Lecture Notes: Sequential Mutations in a Helical Minibinder Against a RidA Family Protein

The target is a RidA family protein from Actinomycetes; proteins of this family are best known for clearing reactive enamine and imine intermediates. The binder is a 70-residue minibinder built from three helices. Structures and outcomes alike were computed, with binding judged by how a model scored the interface; nothing was measured.

Target sequence: MSARAATPVNVGAVRMPAPLTHAFVVPPGSRLVFVSGLTARDGEGRTVAPGDPGGQADHILGAIDEILRASGGSIADTIKLTVYLADRSSAPAVGKARARWFTTAPLPASTMVQAALMSDDQLVEIEAVAALPAD

Starting design: SDEAEPYAEEQAELLRNLIKKFRKEGATEESLAKDKELLEELEDAIPPDNEEGQRLLRAAKRAYRRAKAQ

In silico complex, binder last:
């Protein structure tokens, strides 16, 4: 059993509707990575997967994985996701995309909410926090 | 309650993935234990009135029992 950089906490009396961990406790010495909120844009700033919130989420999660790998981890080290949806009706498609990236417990702690995003063609924005073991 | 409805497709996808994992040959004790942990979390989260989710939970439990017996 490998050491974890963060310990999941679930409380049976707290009812949550979904595939998330209630909290993570991060021990001293773990390195935290705060990933900026990303939208689905290619290297020239153009929208990826226009009109397709699941495709946008998939692109964003791939970018988060790339950033975390540059930091010495991977998307598997994610402990918190915050998902902003331009329209809450996109939640099923975005959740399905997320389930393809997070397949093993513990799943990240999660917030998913509807909010006005900064551009009309960006349907999803995701920010992440990851915990990596001490050096 | 309707608060779970936005998550129903995600829950279903996770269960479909678990069923595939449990049906694969060569699962280790460690991978099986982690996948069982996820199954238990999903059972706790999926409301009784989510018919598809409950169907997938039953299928995943059957697949787990068969994998464990191997």
């Amino acid at each position: 059993m490998s050491a974890r950089a963060a310990t999941p906490v679930n409380v049976g009396a707290v009812r949550m509707p979904a595939p998330l961990t209630h909290a993570f406790v991060v021990p001293p010495g773990s390195r935290l990575v705060f990933v900026s909120g990303l939208t689905a844009r290619d290297g020239e700033g153009r929208t990826v997967a226009p009109g397709d919130p699941g495709g946008q989420a998939d692109h964003i999660l791939g970018a988060i994985d790339e950033i975390l790998r540059a930091s010495g981890g991977s998307i598997a080290d994610t402990i918190k996701l915050t998902v902003y949806l331009a329209d809450r009706s996109s939640a099923p498609a975005v959740g399905k995309a997320r389930a393809r990236w997070f397949t093993t417990a513990p799943l990240p702690a999660s917030t998913m909410v509807q909010a006005a995003l900064m551009s009309d063609d960006q349907l999803v924005e995701i920010e992440a926090v990851a915990a990596l073991p001490a050096d | 309650s309707d608060e779970a409805e936005p998550y129903a497709e995600e829950q279903a996808e996770l269960l479909r993935n678990l069923i595939k994992k449990f049906r694969k040959e060569g699962a280790t004790e460690e991978s099986l234990a982690k996948d069982k942990e996820l199954l238990e979390e999903l059972e706790d989260a999926i409301p009784p009135d989510n018919e598809e989710g409950q169907r997938l939970l039953r299928a995943a439990k059957r697949a787990y029992r068969r994998a464990k017996a191997q």

In the starting model, binder helix 1 did most of the work. Y7 lay against target P17, A18, P19 and M112, while Q11 used its side chain to hydrogen-bond the backbone of target P17. E9 and E10 formed salt bridges with target K96 and R98, and L14 sat on target P19 and A99. Further along, K21 hydrogen-bonded target T103 and T104. Helix 2 added K34, E37 and L38, which touched target T104, A105 and L107. Each variant below was made from the best design so far and compared with it.

1. The first variant combined E10K + L14I + K21Y, all on helix 1. It was strongly disfavored by the calculation, so the starting design stood. E10 had paired with target R98, L14 had covered target P19 and A99, and K21 had bonded target T103 and T104. The model found no reliable placement for the variant. Placing a lysine near target R98 probably created charge repulsion, but the three mutations cannot be separated.

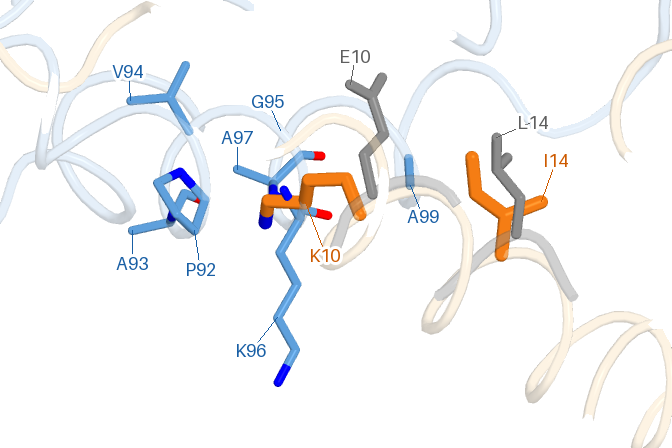
E10K and L14I laid onto the earlier design's pose, near target G95, K96 and A99; old side chains are gray, new ones orange and target residues blue. Here and below, any dashes link polar atoms that lie close in one sampled model; the text goes by what most predictions agree on, which may be fewer bonds.

2. The next variant carried L42F, on helix 2. It was predicted to weaken binding, and L42 was kept. The leucine had only grazed target P19, whereas the phenylalanine made fuller contact with it. In exchange, E10 and L14 lost their contacts with P19, and K34 lost target T104. The larger ring may have crowded its neighbors.

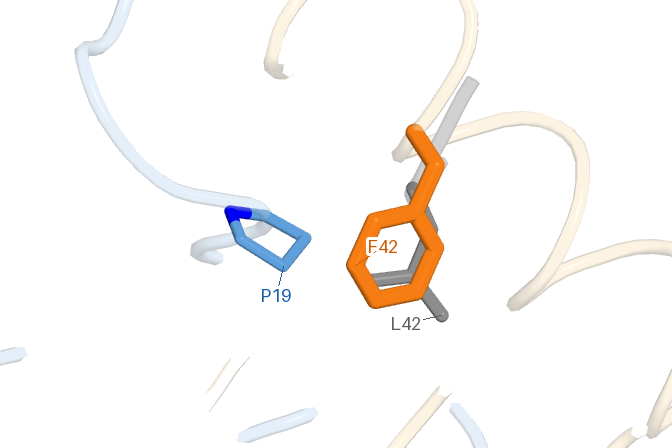
L42F beside target P19.

3. This variant joined N17Y + K34L + A45M. It was predicted to be very harmful, and none of the three was carried forward. N17 and A45 had made only light contacts, with target A99 and T103 and with target M16, P17 and A18 respectively; K34 had rested on target T104. No trustworthy pose emerged. All three new side chains are bulky or apolar, which may have been too much change at once, but no single one can be blamed.

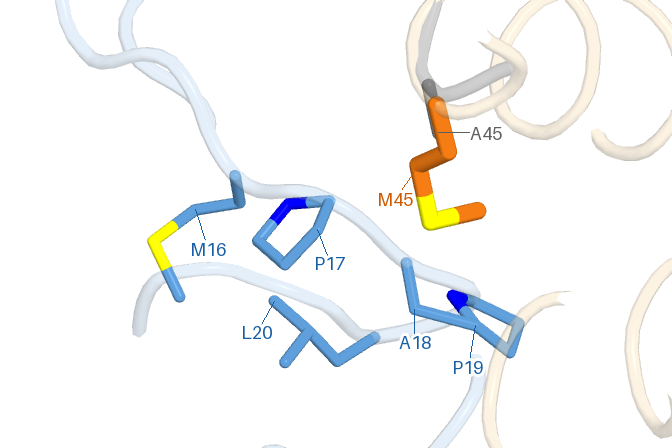
A45M laid onto the earlier design's pose, near target P17, A18 and P19.

4. Here the mutation was E30S, on helix 2. It was predicted to be harmless, roughly level with the best design so far, and was not adopted. Neither side chain held a steady contact with the target. Y7, Q11 and K34 each lost a contact elsewhere, and the contacts do not explain why this cost so little.

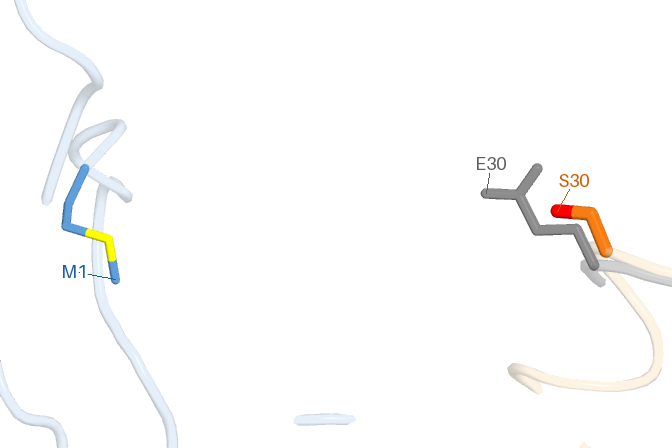
E30S, with target M1 drawn.

5. The variant Q11P changed the middle of helix 1. The calculation disfavored it heavily, and Q11 stayed. The glutamine had bonded the backbone of target P17 and touched target P19; with proline, the model could not place the binder confidently. Proline lacks the amide side chain and tends to disrupt a helix, a likely reason for the loss.

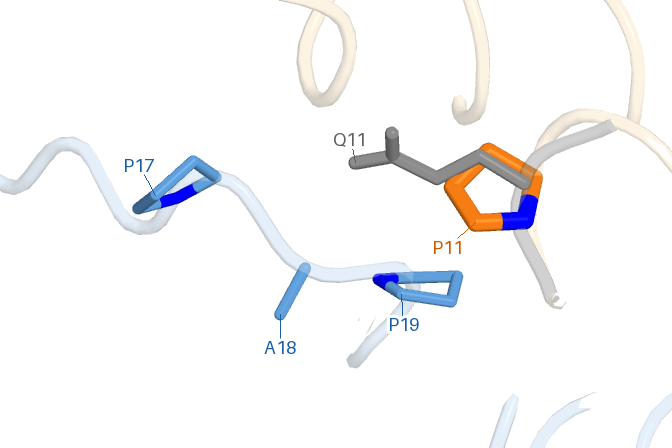
Q11P near target P17, A18 and P19.

6. Next came Y7I, alone. It was predicted to impair binding severely, so Y7 was retained. The tyrosine had covered target P17, A18, P19 and M112, and the isoleucine variant gave no dependable pose. Isoleucine is apolar but has no aromatic ring, which may be what this proline-rich surface needs.

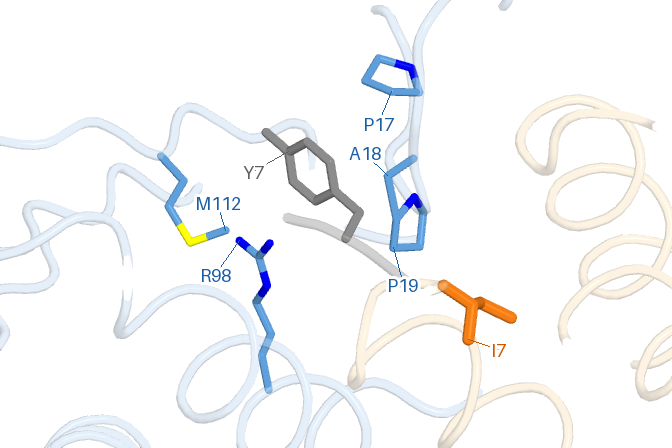
Y7I laid onto the earlier design's pose, near target P17, A18, P19 and M112.

7. This variant paired E10F + A45V. It was predicted to improve binding, and both mutations were carried forward in a new best design so far. E10 had touched target P19 and G95 and paired with R98; F10 gave up that salt bridge but spread over target A18, L20, G95, R98 and A99. V45 now rested on target A18. L14 and L38 gained contacts with target L107 and P19, and N17 bonded the backbone of A99. Greater apolar coverage is the likely gain, though the two mutations were not tested apart.

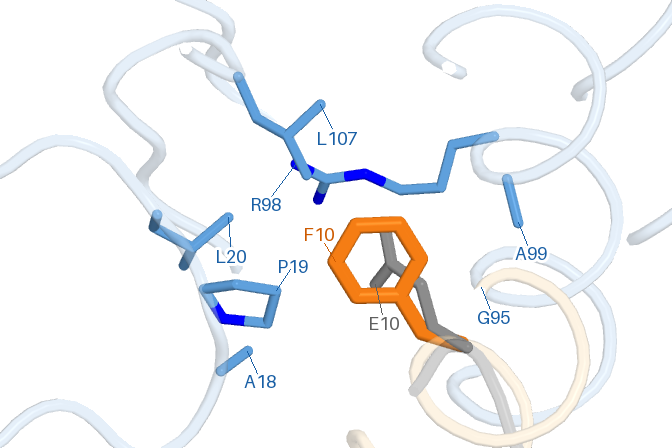
E10F near target A18, L20, G95, R98 and A99.

8. The variant E9D + K21P + E41L followed. It was predicted to weaken binding greatly, and all three positions reverted. E9 had touched target P92, K21 had bonded target T103 and T104, and E41 had brushed P19 and A105. The pose could not be trusted. Proline at 21 removes the lysine's charged, bonding side chain, a plausible cause, but the combination hides the culprit.

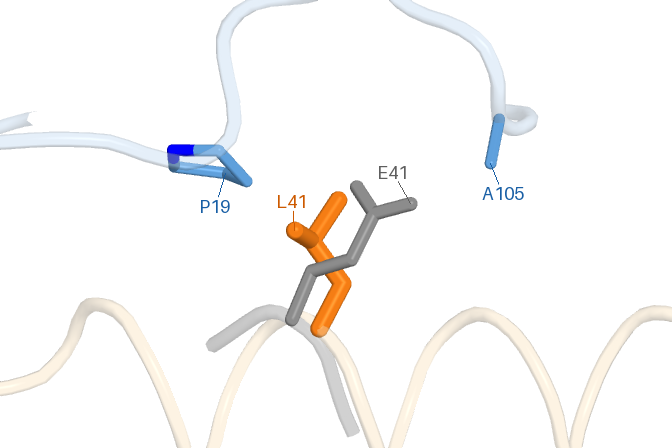
E41L laid onto the earlier design's pose, near target P19 and A105.

9. N17D was tried by itself. This small swap was strongly disfavored by the calculation, and N17 remained. The asparagine side chain had bonded the backbone of target A99; the aspartate version had no convincing placement. Exchanging a neutral amide for a negative charge may have cost that bond.

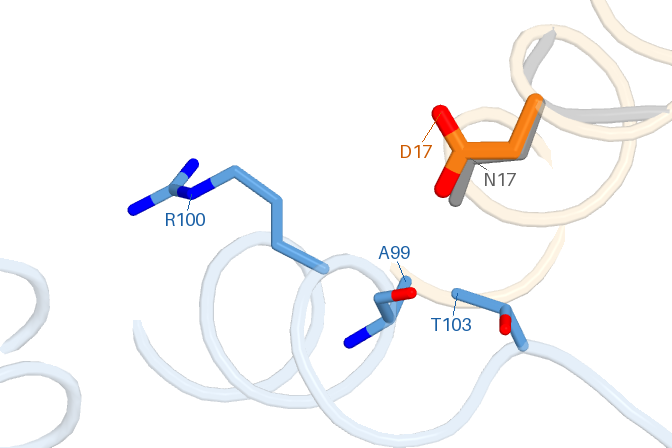
N17D laid onto the earlier design's pose, near target A99, R100 and T103.

10. The next pair was E9D + Q11F. It was predicted to be severely harmful, and neither mutation was kept. E9 had rested on target P92, and Q11 had bonded the backbone of P17. The model again offered no secure pose. Aspartate is shorter and phenylalanine bulkier than what they replaced, so either could be responsible.

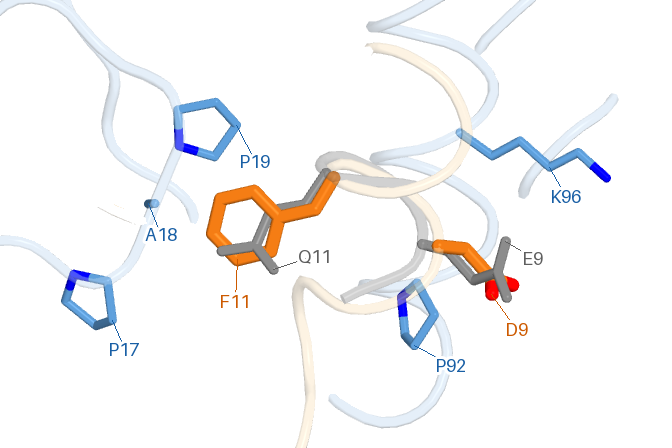
Q11F and E9D near target P17, P19, P92 and K96.

11. Y7L tested another aliphatic residue at position 7. It was predicted to impair binding badly, and the tyrosine stayed. Y7 had been touching target P17, A18, L20 and M112, and the leucine variant had no reliable pose. As with Y7I, the missing aromatic ring is a reasonable suspect.

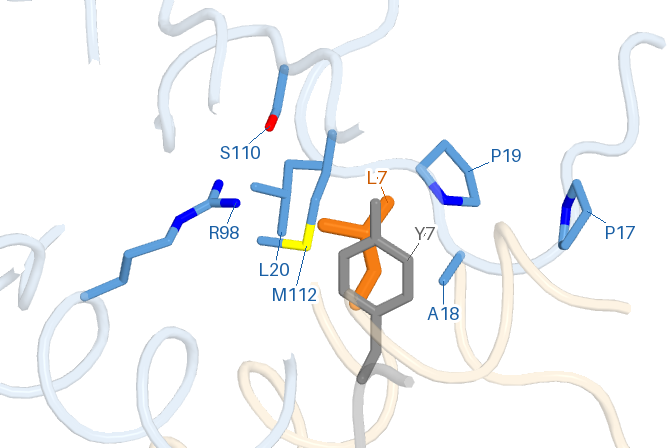
Y7L near target P17, A18, L20 and M112.

12. F10N then replaced the phenylalanine at position 10. The calculation disfavored it, less drastically than the Y7 changes, and F10 was kept. N10 bonded the backbone of target G95 but lost contact with A18, L20, R98 and A99. L14 also let go of target P19 and L107. One hydrogen bond probably did not repay the lost apolar surface.

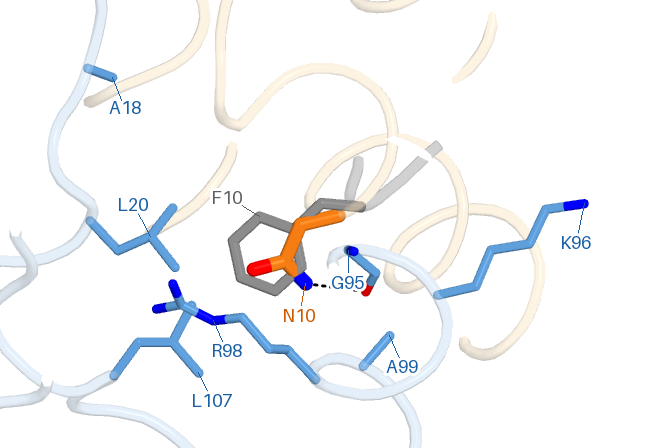
F10N near target A18, L20, G95, R98 and A99.

13. This variant combined A4D + F10Q + V45M. It came out about level with the best design so far, predicted to be neither helpful nor harmful, and was not adopted. D4 settled on target P17, Q10 kept only P19 and G95, and M45 touched A18 and P19. L14, L38 and L42 each lost a contact. Gains at 4 and 45 may have offset the loss at 10, but this was not isolated.

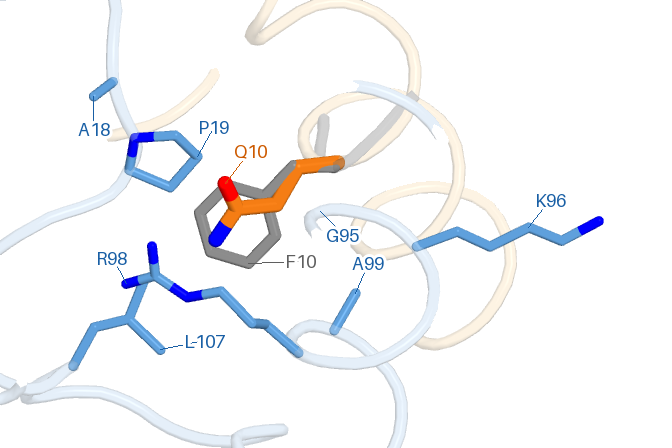
F10Q near target P19, G95, R98 and A99.

14. The pair E3M + E41A came next. It was predicted to be strongly harmful, and both glutamates stayed. The binder took a different pose: M3, which replaced a residue that had only grazed target P17, now sat on T103, T104, A105 and L107, while A41 met P92. Losing two charges may have made the original placement less distinct, though neither mutation was tested alone.

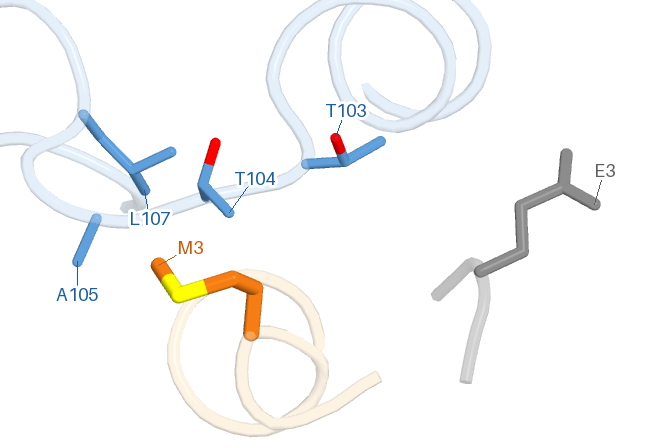
E3M, with the old binder laid onto the new pose, near target T103, T104, A105 and L107.

15. P6I changed one residue near the start of helix 1. It was predicted to strengthen binding and was carried forward. P6 had only skimmed target A91, P92 and M112; I6 made firm contact with A91. E3 also gained target P17, and E13 gained R100. The longer, flexible apolar side chain probably fills this spot better.

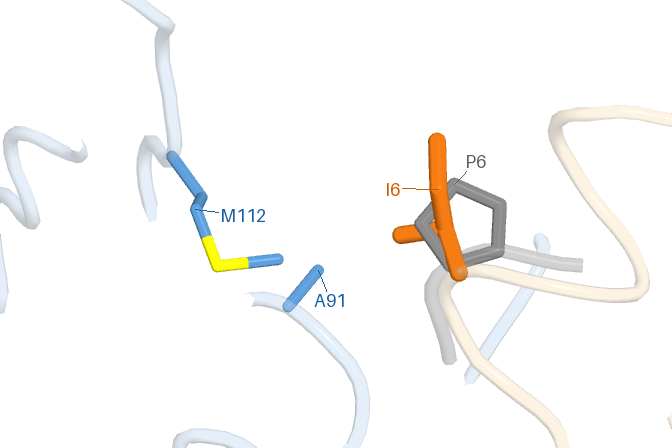
P6I near target A91 and M112.

16. The variant E37K + V45I altered two helix 2 positions. The calculation rated it about equal to the best design so far, which was left unchanged. K37 lost the light touch E37 had on target A105, while I45 kept V45's contacts with P17 and A18 and added P19. The small gain and small loss may have cancelled.

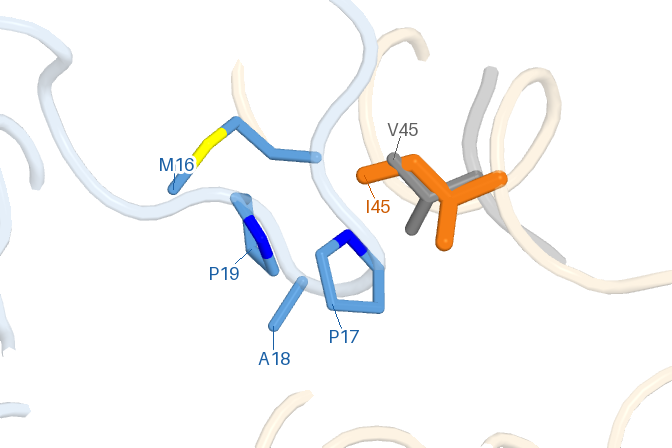
V45I near target P17, A18 and P19.

17. Q11L + E29P + E41Q were introduced together. The combination was favored by the calculation, and all three were carried forward. L11 gave up the bond to the backbone of target P17 and rested on A18 instead. Position 29 had no target contact before or after, and Q41 touched N10, P19 and A105 only lightly. Leucine's apolar fit against A18 may have helped, but the credit cannot be assigned.

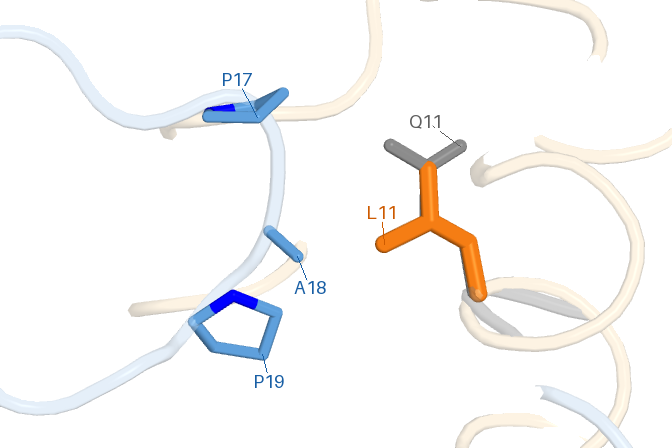
Q11L near target P17, A18 and P19.

18. P47S + K68R changed a loop residue and a helix 3 residue. Binding was predicted to be essentially unchanged, and the pair was not adopted. Neither position had a steady target contact with either residue, which fits the flat result.

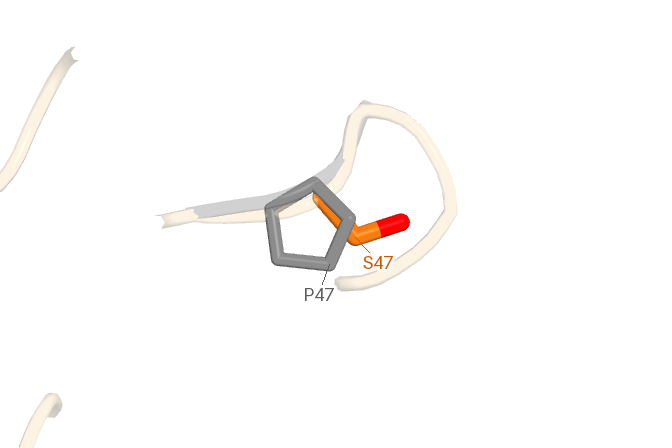
P47S, with no target residue close enough to be drawn.

The overall best design was therefore the one from variant 17, carrying P6I + E10F + Q11L + E29P + E41Q + A45V. It was predicted to bind far better than the starting design, with a confidently modelled interface.

Final design: SDEAEIYAEFLAELLRNLIKKFRKEGATPESLAKDKELLEQLEDVIPPDNEEGQRLLRAAKRAYRRAKAQ

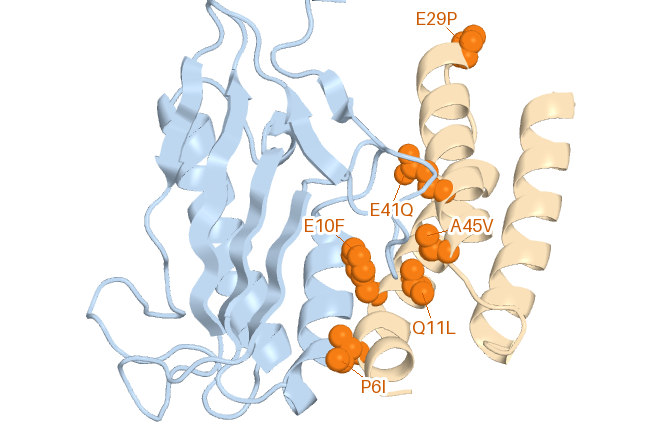
The whole final complex, target pale blue and binder pale orange, with side chains that differ from the start as orange spheres.

What this target wants, according to the predictions, is an apolar helix 1 face framed by a few precise polar contacts. Position 7 favors tyrosine against target P17, A18 and M112; isoleucine and leucine each failed alone. Position 10 favors phenylalanine over asparagine, though glutamine held level in a combination. Position 6 favors isoleucine over proline, against target A91. Position 11 accepted leucine within a favored combination, while proline failed alone and phenylalanine failed alongside E9D.

Position 17 should keep asparagine for the backbone of target A99, since aspartate alone was heavily disfavored. K21 is best left to bond target T103 and T104, and L14 to cover P19, A99 and L107; their replacements failed only in combinations, so that advice is less certain. On helix 2, leucine is preferred to phenylalanine at 42, and valine suits 45, where methionine and isoleucine gave level results in later combinations.

Avoid aliphatic swaps at 7, added charge at 17 and proline in the middle of helix 1. Be wary of new positive charge near target K96, R98 and R100: binder R16 already lies close to K96. Positions without target contact, such as 30, 47 and 68, offered little to gain.